The nanobody covered a largely helical surface, together with an adjoining loop, on a mitochondrial import inner membrane translocase subunit from Funneliformis. The sequence used may represent only one domain of that protein.

Target sequence: MSSLSQKPNSNLEFDEATQKELGKFLESENARMRIQSSIHTFTDLCWDKCINKISNKIDRSEEVCLTNCVERFLDTSG

Starting nanobody: EVQLQASGGGLVQAGGSLRLSCAASGSIIGIFSMAWYRQSPGKERELVAKSWSKRTEYADSVKGRFTISNDAAKNTVDLQMNSLKPEDTAVYYCNAITLSSYLGRYDVQDVWGQGTQVTVSS

Predicted starting complex, target first:
Amino acid sequence: MSSLSQKPNSNLEFDEATQKELGKFLESENARMRIQSSIHTFTDLCWDKCINKISNKIDRSEEVCLTNCVERFLDTSG
Amino acid sequence: EVQLQASGGGLVQAGGSLRLSCAASGSIIGIFSMAWYRQSPGKERELVAKSWSKRTEYADSVKGRFTISNDAAKNTVDLQMNSLKPEDTAVYYCNAITLSSYLGRYDVQDVWGQGTQVTVSS
Repeated sequence: MSSLSQKPNSNLEFDEATQKELGKFLESENARMRIQSSIHTFTDLCWDKCINKISNKIDRSEEVCLTNCVERFLDTSG
Repeated sequence: EVQLQASGGGLVQAGGSLRLSCAASGSIIGIFSMAWYRQSPGKERELVAKSWSKRTEYADSVKGRFTISNDAAKNTVDLQMNSLKPEDTAVYYCNAITLSSYLGRYDVQDVWGQGTQVTVSS
């Protein structure tokens, strides 16, 4: 009996199984939001490190710099 | 495949306002920067406004009149254009430097949208 698929009640009060499922959902959403915040931090850091001039187009070395920089933060073995 | 869709252009009288919007779609992990450029007849394409790292930069000719804003959660960038002048008449292009994943590798792309015409009559 490991299923947590019991349907939520329509009342304002949630039973214990529903409250646990809501807690797991909120925990997962917080983790997802933290991952997205980390991506914004890394893209900002990498942009500031790799881009030193304003131009209409990034060149190949800037592109490679951005890619390598992001890989260090998101995938250490890739 | 990353694509940019620009909208909001049109015909407006001098002194009026328009709001341009650009939405990025596709498999995007993150966005490094978003910008608006414009090109009027007989002139080179010029930067209008750019947003990156919570910073903004504007062309001198639009400072105080135009405001760039982005919504990283929706991958959109807007350009609010106030106090429009006939010299603002141009095709406006949105641009993004994006991060995506392809075949197990990270891919940085310089992506351009289709232009949207802004015409300011006197």

All structures and binding effects were estimates from computation, and none was measured. Numbering runs sequentially along each chain, and residues belong to the nanobody unless marked as the target's. Each step was made on, and compared with, the best design so far, called the template.

## Step 1: S53D and L99F

S53 in CDR2 hydrogen-bonded to target D48 and the backbone of target D44, while L99 in CDR3 rested against target V70. The S53D/L99F variant was predicted to bind less strongly. It had no reliable pose, but aspartate beside acidic residues plausibly caused repulsion, and phenylalanine may have been too bulky.

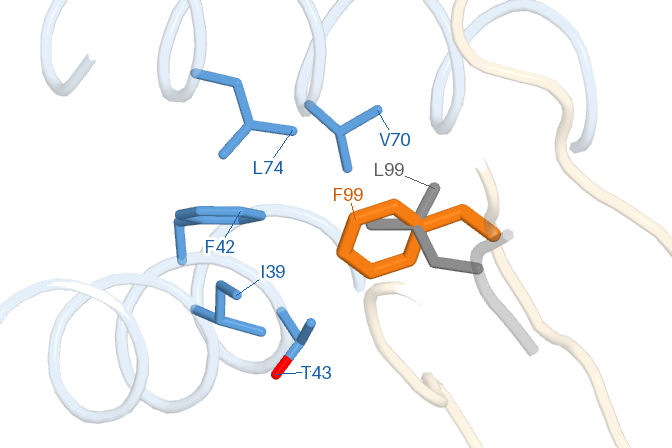
L99F near target I39, F42, T43, V70 and L74, with the old side chain gray, the new one orange and target residues blue. Only one of the repeated predictions is pictured each time, with dashes for its possible hydrogen bonds; only those that persist from model to model count as bonds in the text.

## Step 2: E57T and L99E

E57 in CDR2 grazed target I54, and L99 lay on target V70. Predicted binding under E57T and L99E was severely impaired. No dependable pose emerged; burying a charge against valine was one likely cost.

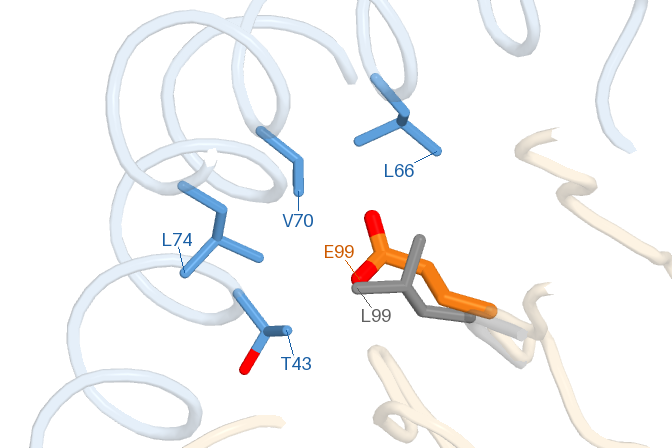
L99E, overlaid on the earlier pose, near target T43, L66, V70 and L74.

## Step 3: E57W and I97H

E57 only brushed target I54, whereas I97 in CDR3 lay against target W47 and I58. Together, E57W and I97H were predicted to be beneficial for binding, and the variant became the template. W57 packed on target I54. H97 kept the isoleucine's partners, added target N56 and hydrogen-bonded to its backbone, while K50 left target W47. A broad ring and a polar ring seemed to suit the loop's mixed chemistry, though neither was tested alone.

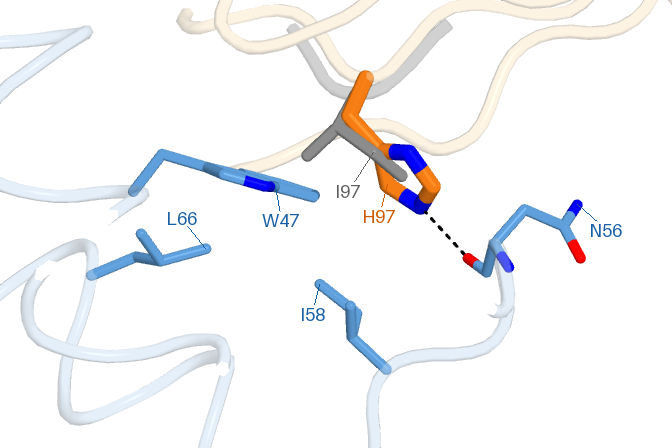
I97H near target W47, N56, I58 and L66.

## Step 4: K50V and Y106V

K50 in CDR2 now hydrogen-bonded to the backbone of target I54 and S55, and Y106 in CDR3 covered target V70, E71 and L74. With K50V and Y106V, modelled binding dropped sharply. The pose was uncertain, but valine's side chain could not make lysine's bonds, which may have loosened the hold on the loop.

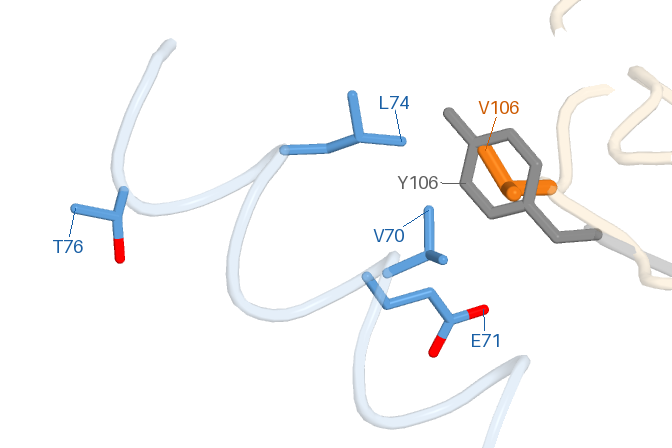
Y106V near target V70, E71, L74 and T76.

## Step 5: G30L, S33K, K50M and Y106N

In CDR1, G30 skimmed target I39 and S33 met target W47; K50 held the loop backbone, and Y106 covered target V70, E71 and L74. The variant with all four swaps was expected to bind far less strongly. It found no convincing pose. Methionine lacked lysine's amine, and the larger CDR1 residues may have crowded the interface.

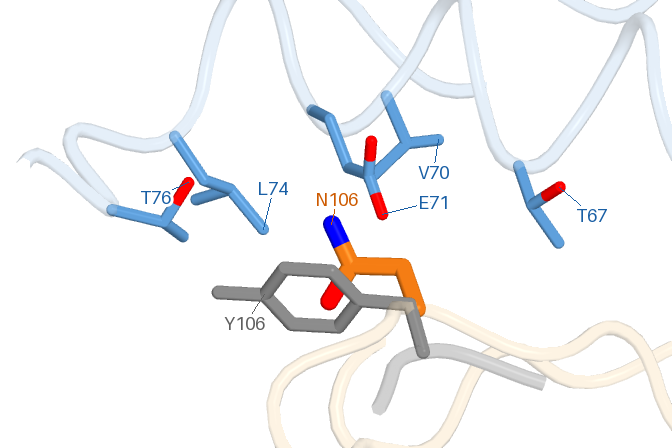
Y106N, overlaid on the earlier pose, near target T67, V70, E71, L74 and T76.

## Step 6: S53A and D107G

S53 bonded to target D44 and D48, while D107 in CDR3 sat near the like-charged target E63. Binding under S53A and D107G was predicted to be impaired. The pose shifted: A53 had no stable partner, G107 grazed target L12, E13 and F14, and F32 left target L66. Losing the hydroxyl perhaps outweighed any relief from repulsion.

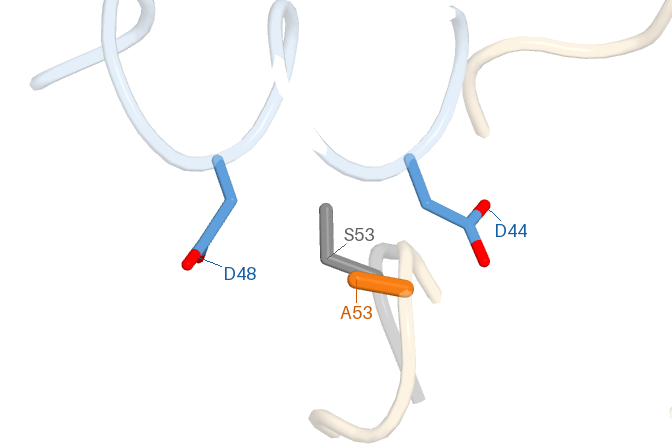
S53A near target D44 and D48, with the old binder overlaid on the new pose.

## Step 7: G30Y and V108F

G30 lightly touched target I39, and V108 in CDR3 lay on target L66. G30Y with V108F was expected to be very detrimental to binding. No trustworthy pose resulted, and either aromatic ring may have lacked room.

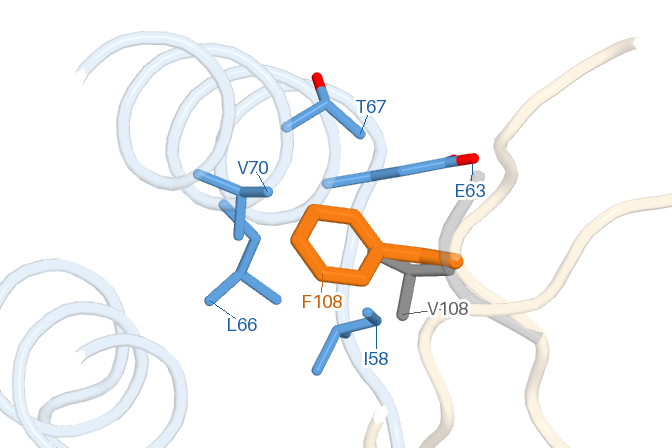
V108F, overlaid on the earlier pose, near target I58, E63, L66, T67 and V70.

## Step 8: S101R and Y106V

S101 in CDR3 had no persistent contact, while Y106 covered target V70, E71 and L74. With S101R and Y106V, modelled binding rose, and this design became the template. R101 had no stable partner, and V106 only brushed target T67, V70 and L74, so local contacts did not explain the gain. Elsewhere, S33 and K50 gained hydrogen bonds to target N56, and A35 packed against it. Since Y106V was tolerated here, K50V became the likelier liability in step 4.

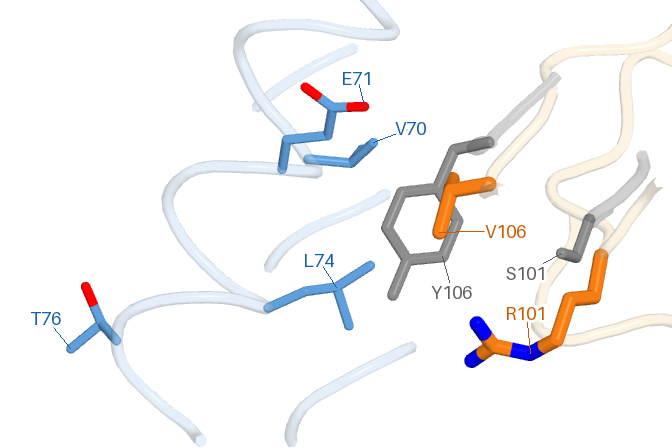
Y106V and S101R, with target V70, E71, L74 and T76.

## Step 9: R55K and D107G

R55 in CDR2 formed a salt bridge with target D48, and D107 now lacked a regular partner. The R55K/D107G variant was predicted to bind less strongly. K55 kept the bridge, but the pose shifted and G107 again grazed target L12, E13 and F14. Y37 gained a bond to target N56 while S33, A35 and K50 lost their links to it. Glycine's flexibility may have unsettled CDR3.

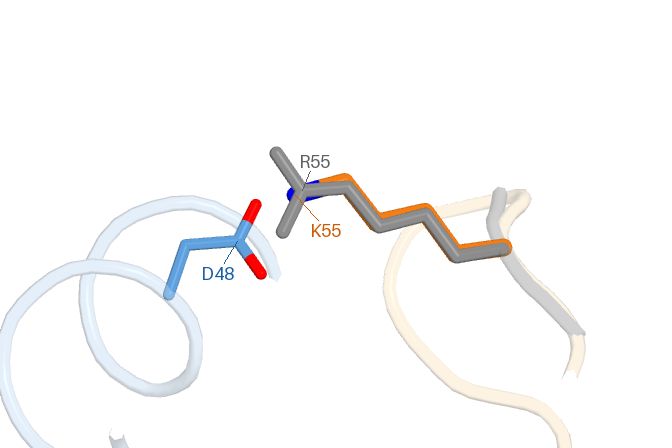
R55K near target D48, with the old binder overlaid on the new pose.

## Step 10: I31A and R105W

I31 in CDR1 barely reached target T43, and R105 in CDR3 grazed target E71. Computed binding under I31A and R105W was greatly impaired, leaving no reliable pose. Such faint contacts did not explain the loss; I31 may have supported the shape of CDR1.

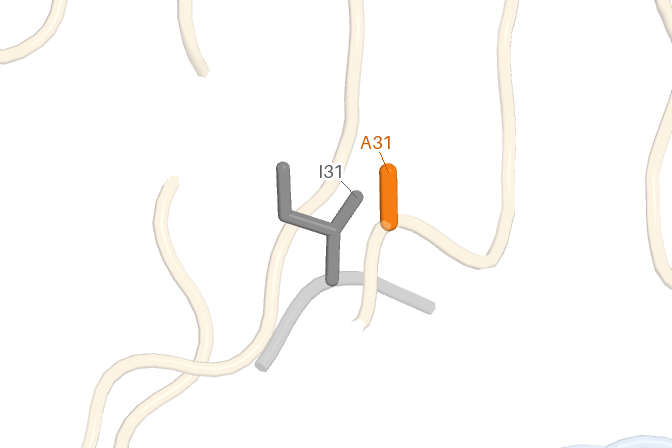
I31A, with no target residue close enough to be drawn.

## Step 11: S53A, K54G, H97N and V106Y

S53 bonded to target D44 and D48, and K54 brushed target D44. H97 engaged target W47, N56 and I58, while V106 skimmed target T67, V70 and L74. Together, the swaps were predicted to be highly detrimental to binding. In a shifted pose, A53 met target H40, and Y106 packed on target L74 with a backbone bond to target D75. G54 and N97 made no lasting contact, and S33, A35 and K50 lost their links to target N56. The new contacts apparently could not replace the central ones.

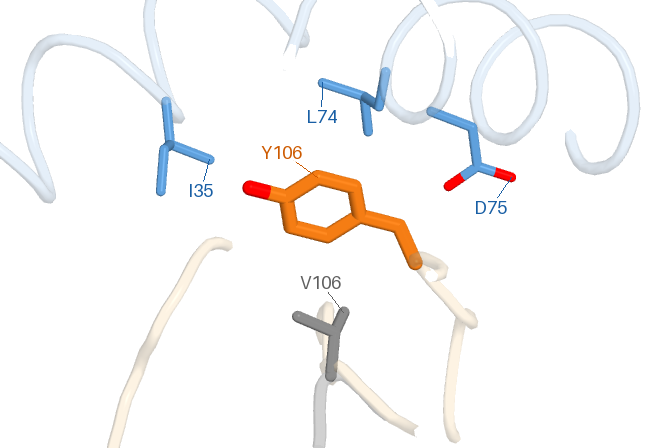
V106Y near target I35, L74 and D75, with the old binder overlaid on the new pose.

## Step 12: S53A and R55K

S53 and R55 both engaged target D48, with S53 also bonding to the backbone of target D44. With S53A and R55K, modelled binding dropped. K55 preserved the salt bridge, but A53 merely packed on target D44. K50 gained a bond to the backbone of target S55, while its bond to target N56 vanished, as did the S33 and A35 links there. The missing hydroxyl was a plausible cause, although R55K was not isolated.

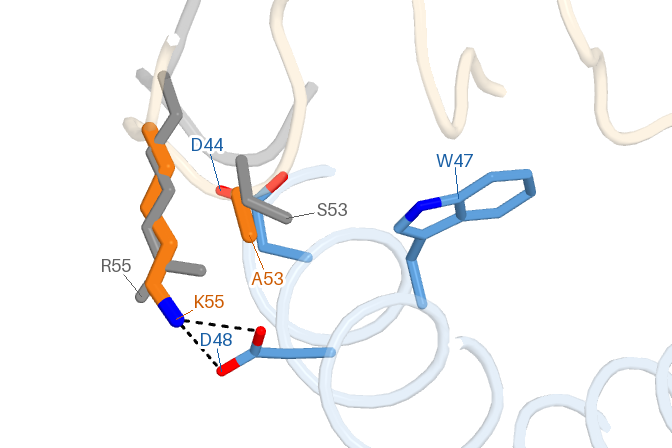
S53A and R55K near target D44, W47 and D48.

## Step 13: F32Y and K50R

F32 in CDR1 nestled among target T43, W47, L66 and V70, and K50 bonded to target N56 and the backbone of target I54. The F32Y/K50R variant was expected to bind much less strongly. Y32 bonded to the backbone of target L66 but left target V70, and R50 lay on target W47 instead of the loop. New bonds, from the backbone of R45 and L47 to target N56 and from D107 to target T67, apparently did not compensate. S33 and A35 also left target N56, and S53 lost its bond to target D44.

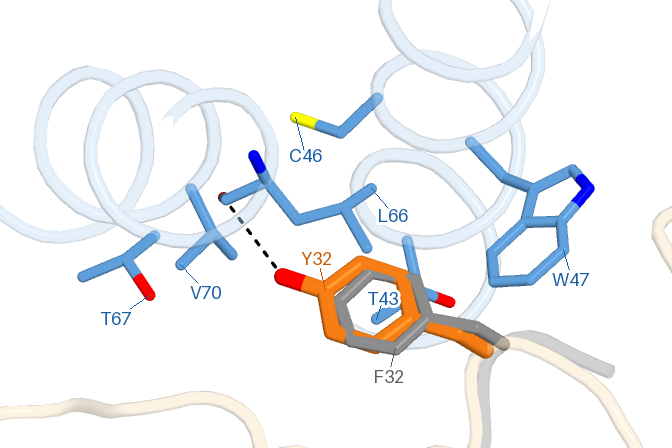
F32Y near target T43, C46, W47, L66, T67 and V70.

## Step 14: S53G, W57E, H97I and L99I

S53 bonded to target D44 and D48, W57 covered target I54, H97 bonded to the backbone of target N56, and L99 touched target F42 and V70. Predicted binding under these swaps was badly impaired. G53 only grazed target D44, E57 still met target I54, I97 kept just target W47 and I58, and I99 traded target F42 for T43. Although F32 gained target C46, S33, A35 and K50 lost loop contacts. Packing seemingly could not replace the hydrogen bonds.

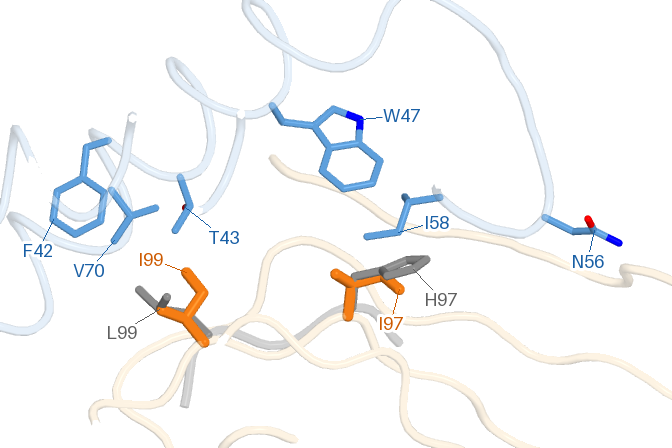
H97I and L99I near target F42, T43, W47, N56, I58 and V70.

## Step 15: G30Y, I31R, R55N and D107F

G30 and I31 brushed target I39 and T43 respectively, R55 paired with target D48, and D107 had no stable partner. This combination was expected to be very harmful to binding. The pose was unresolved, but asparagine could not form the salt bridge, and CDR1 may have been distorted.

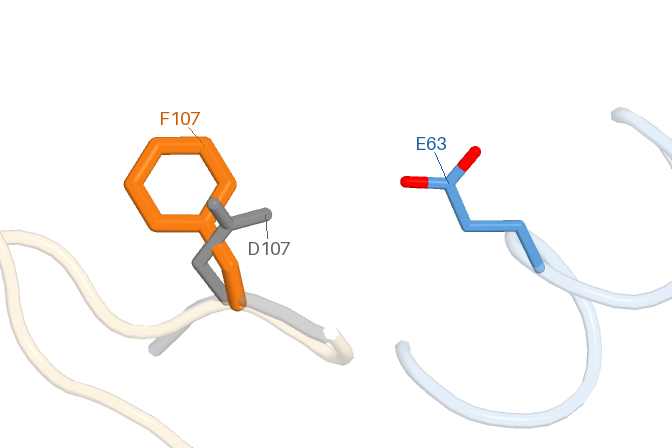
D107F, overlaid on the earlier pose, near target E63.

## Step 16: G30A, S33K, N95Y and V106A

G30 grazed target I39, S33 lay on target W47, both S33 and N95 bonded to target N56, and V106 skimmed target T67, V70 and L74. With these swaps, modelled binding fell steeply. No credible pose emerged; a long lysine beside target W47 was one possible obstacle.

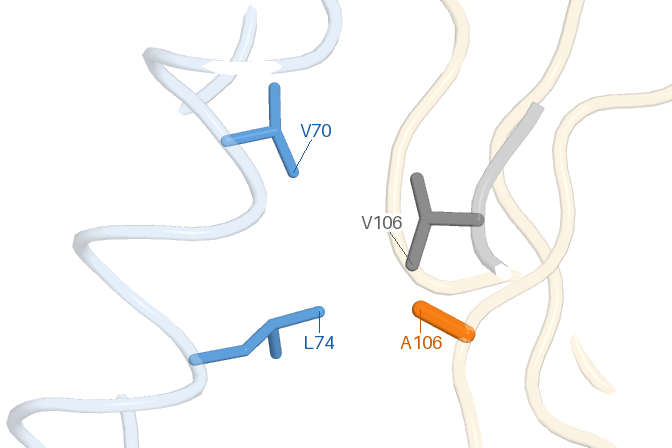
V106A near target V70 and L74.

## Step 17: G30A and I31L

G30 and I31 made only glancing contact with target I39 and T43. The G30A/I31L variant was predicted to bind far less strongly, and its pose was unreliable. Such sensitivity to conservative swaps suggested that CDR1 depended on glycine's backbone freedom or isoleucine's branching.

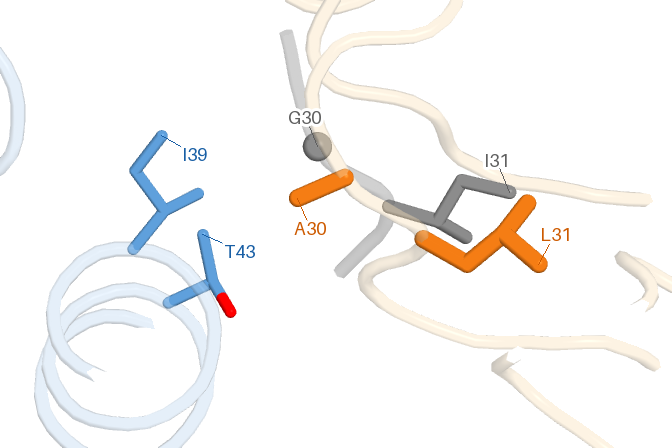
G30A and I31L near target I39 and T43.

## Step 18: I29Y, N95Y, Y102R and R105I

I29 in CDR1 lay on target I39. In CDR3, N95 bonded to target N56, Y102 had no regular partner, and R105 grazed target E71. Predicted binding under the four swaps was improved, and they were kept. Y29 spanned target I39 and L74, and Y95 packed on target N56, while R102 and I105 made no lasting contact. R101 reached target L74, and Y37 exchanged packing for a hydrogen bond to target N56, which S33 and A35 left. Wider aromatic coverage may have helped, though no swap was isolated.

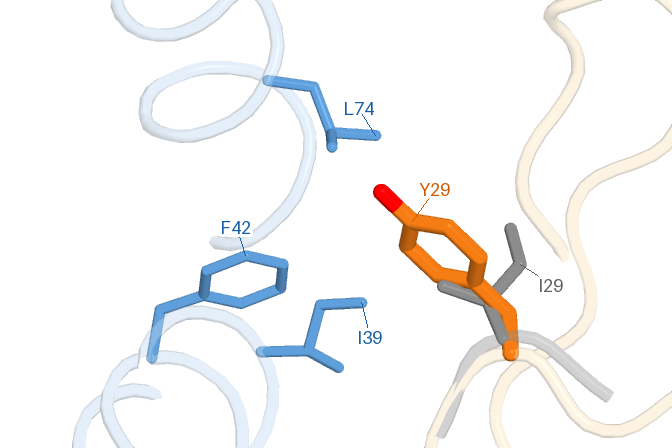
I29Y near target I39, F42 and L74.

## The resulting design

The best design carried I29Y, E57W, N95Y, I97H, S101R, Y102R, R105I and Y106V. Its modelled interface was confident, and it was predicted to bind far better than the starting nanobody.

Final sequence: EVQLQASGGGLVQAGGSLRLSCAASGSIYGIFSMAWYRQSPGKERELVAKSWSKRTWYADSVKGRFTISNDAAKNTVDLQMNSLKPEDTAVYYCYAHTLSRRLGIVDVQDVWGQGTQVTVSS

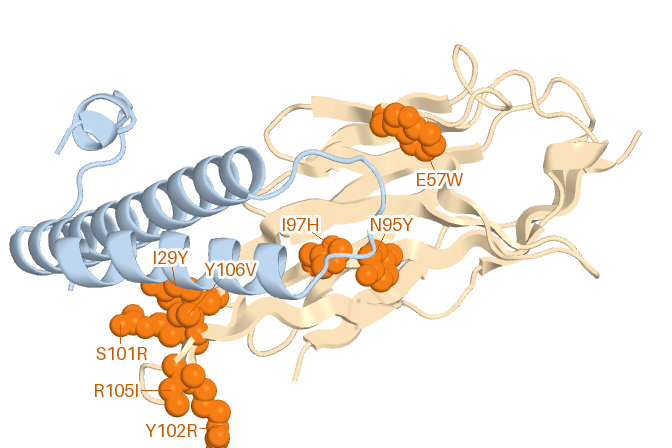
The final complex, with the target pale blue, the binder pale orange and side chains that differ from the start as orange spheres.

## What the target wanted

The predictions favored nonpolar cover for the helices: F32 among target T43, W47, L66 and V70, L99 on target V70, V108 on target L66, and Y29 across target I39 and L74. Acidic target D44 and D48 suited the small hydroxyl of S53, with the positive R55 pairing with target D48. The target loop suited rings, with W52 and W57 on its I54 and Y95 on its N56, alongside hydrogen bonds from Y37, K50 and H97.

Every variant that replaced G30, I31, K50, S53 or L99 was predicted to bind worse, as were those with lysine at 33 or glycine at 107. Because swaps always came in combination, these cautions remained inferences. Overall, the predictions favored extending coverage at the edges while preserving the nonpolar center and the polar contacts on either side.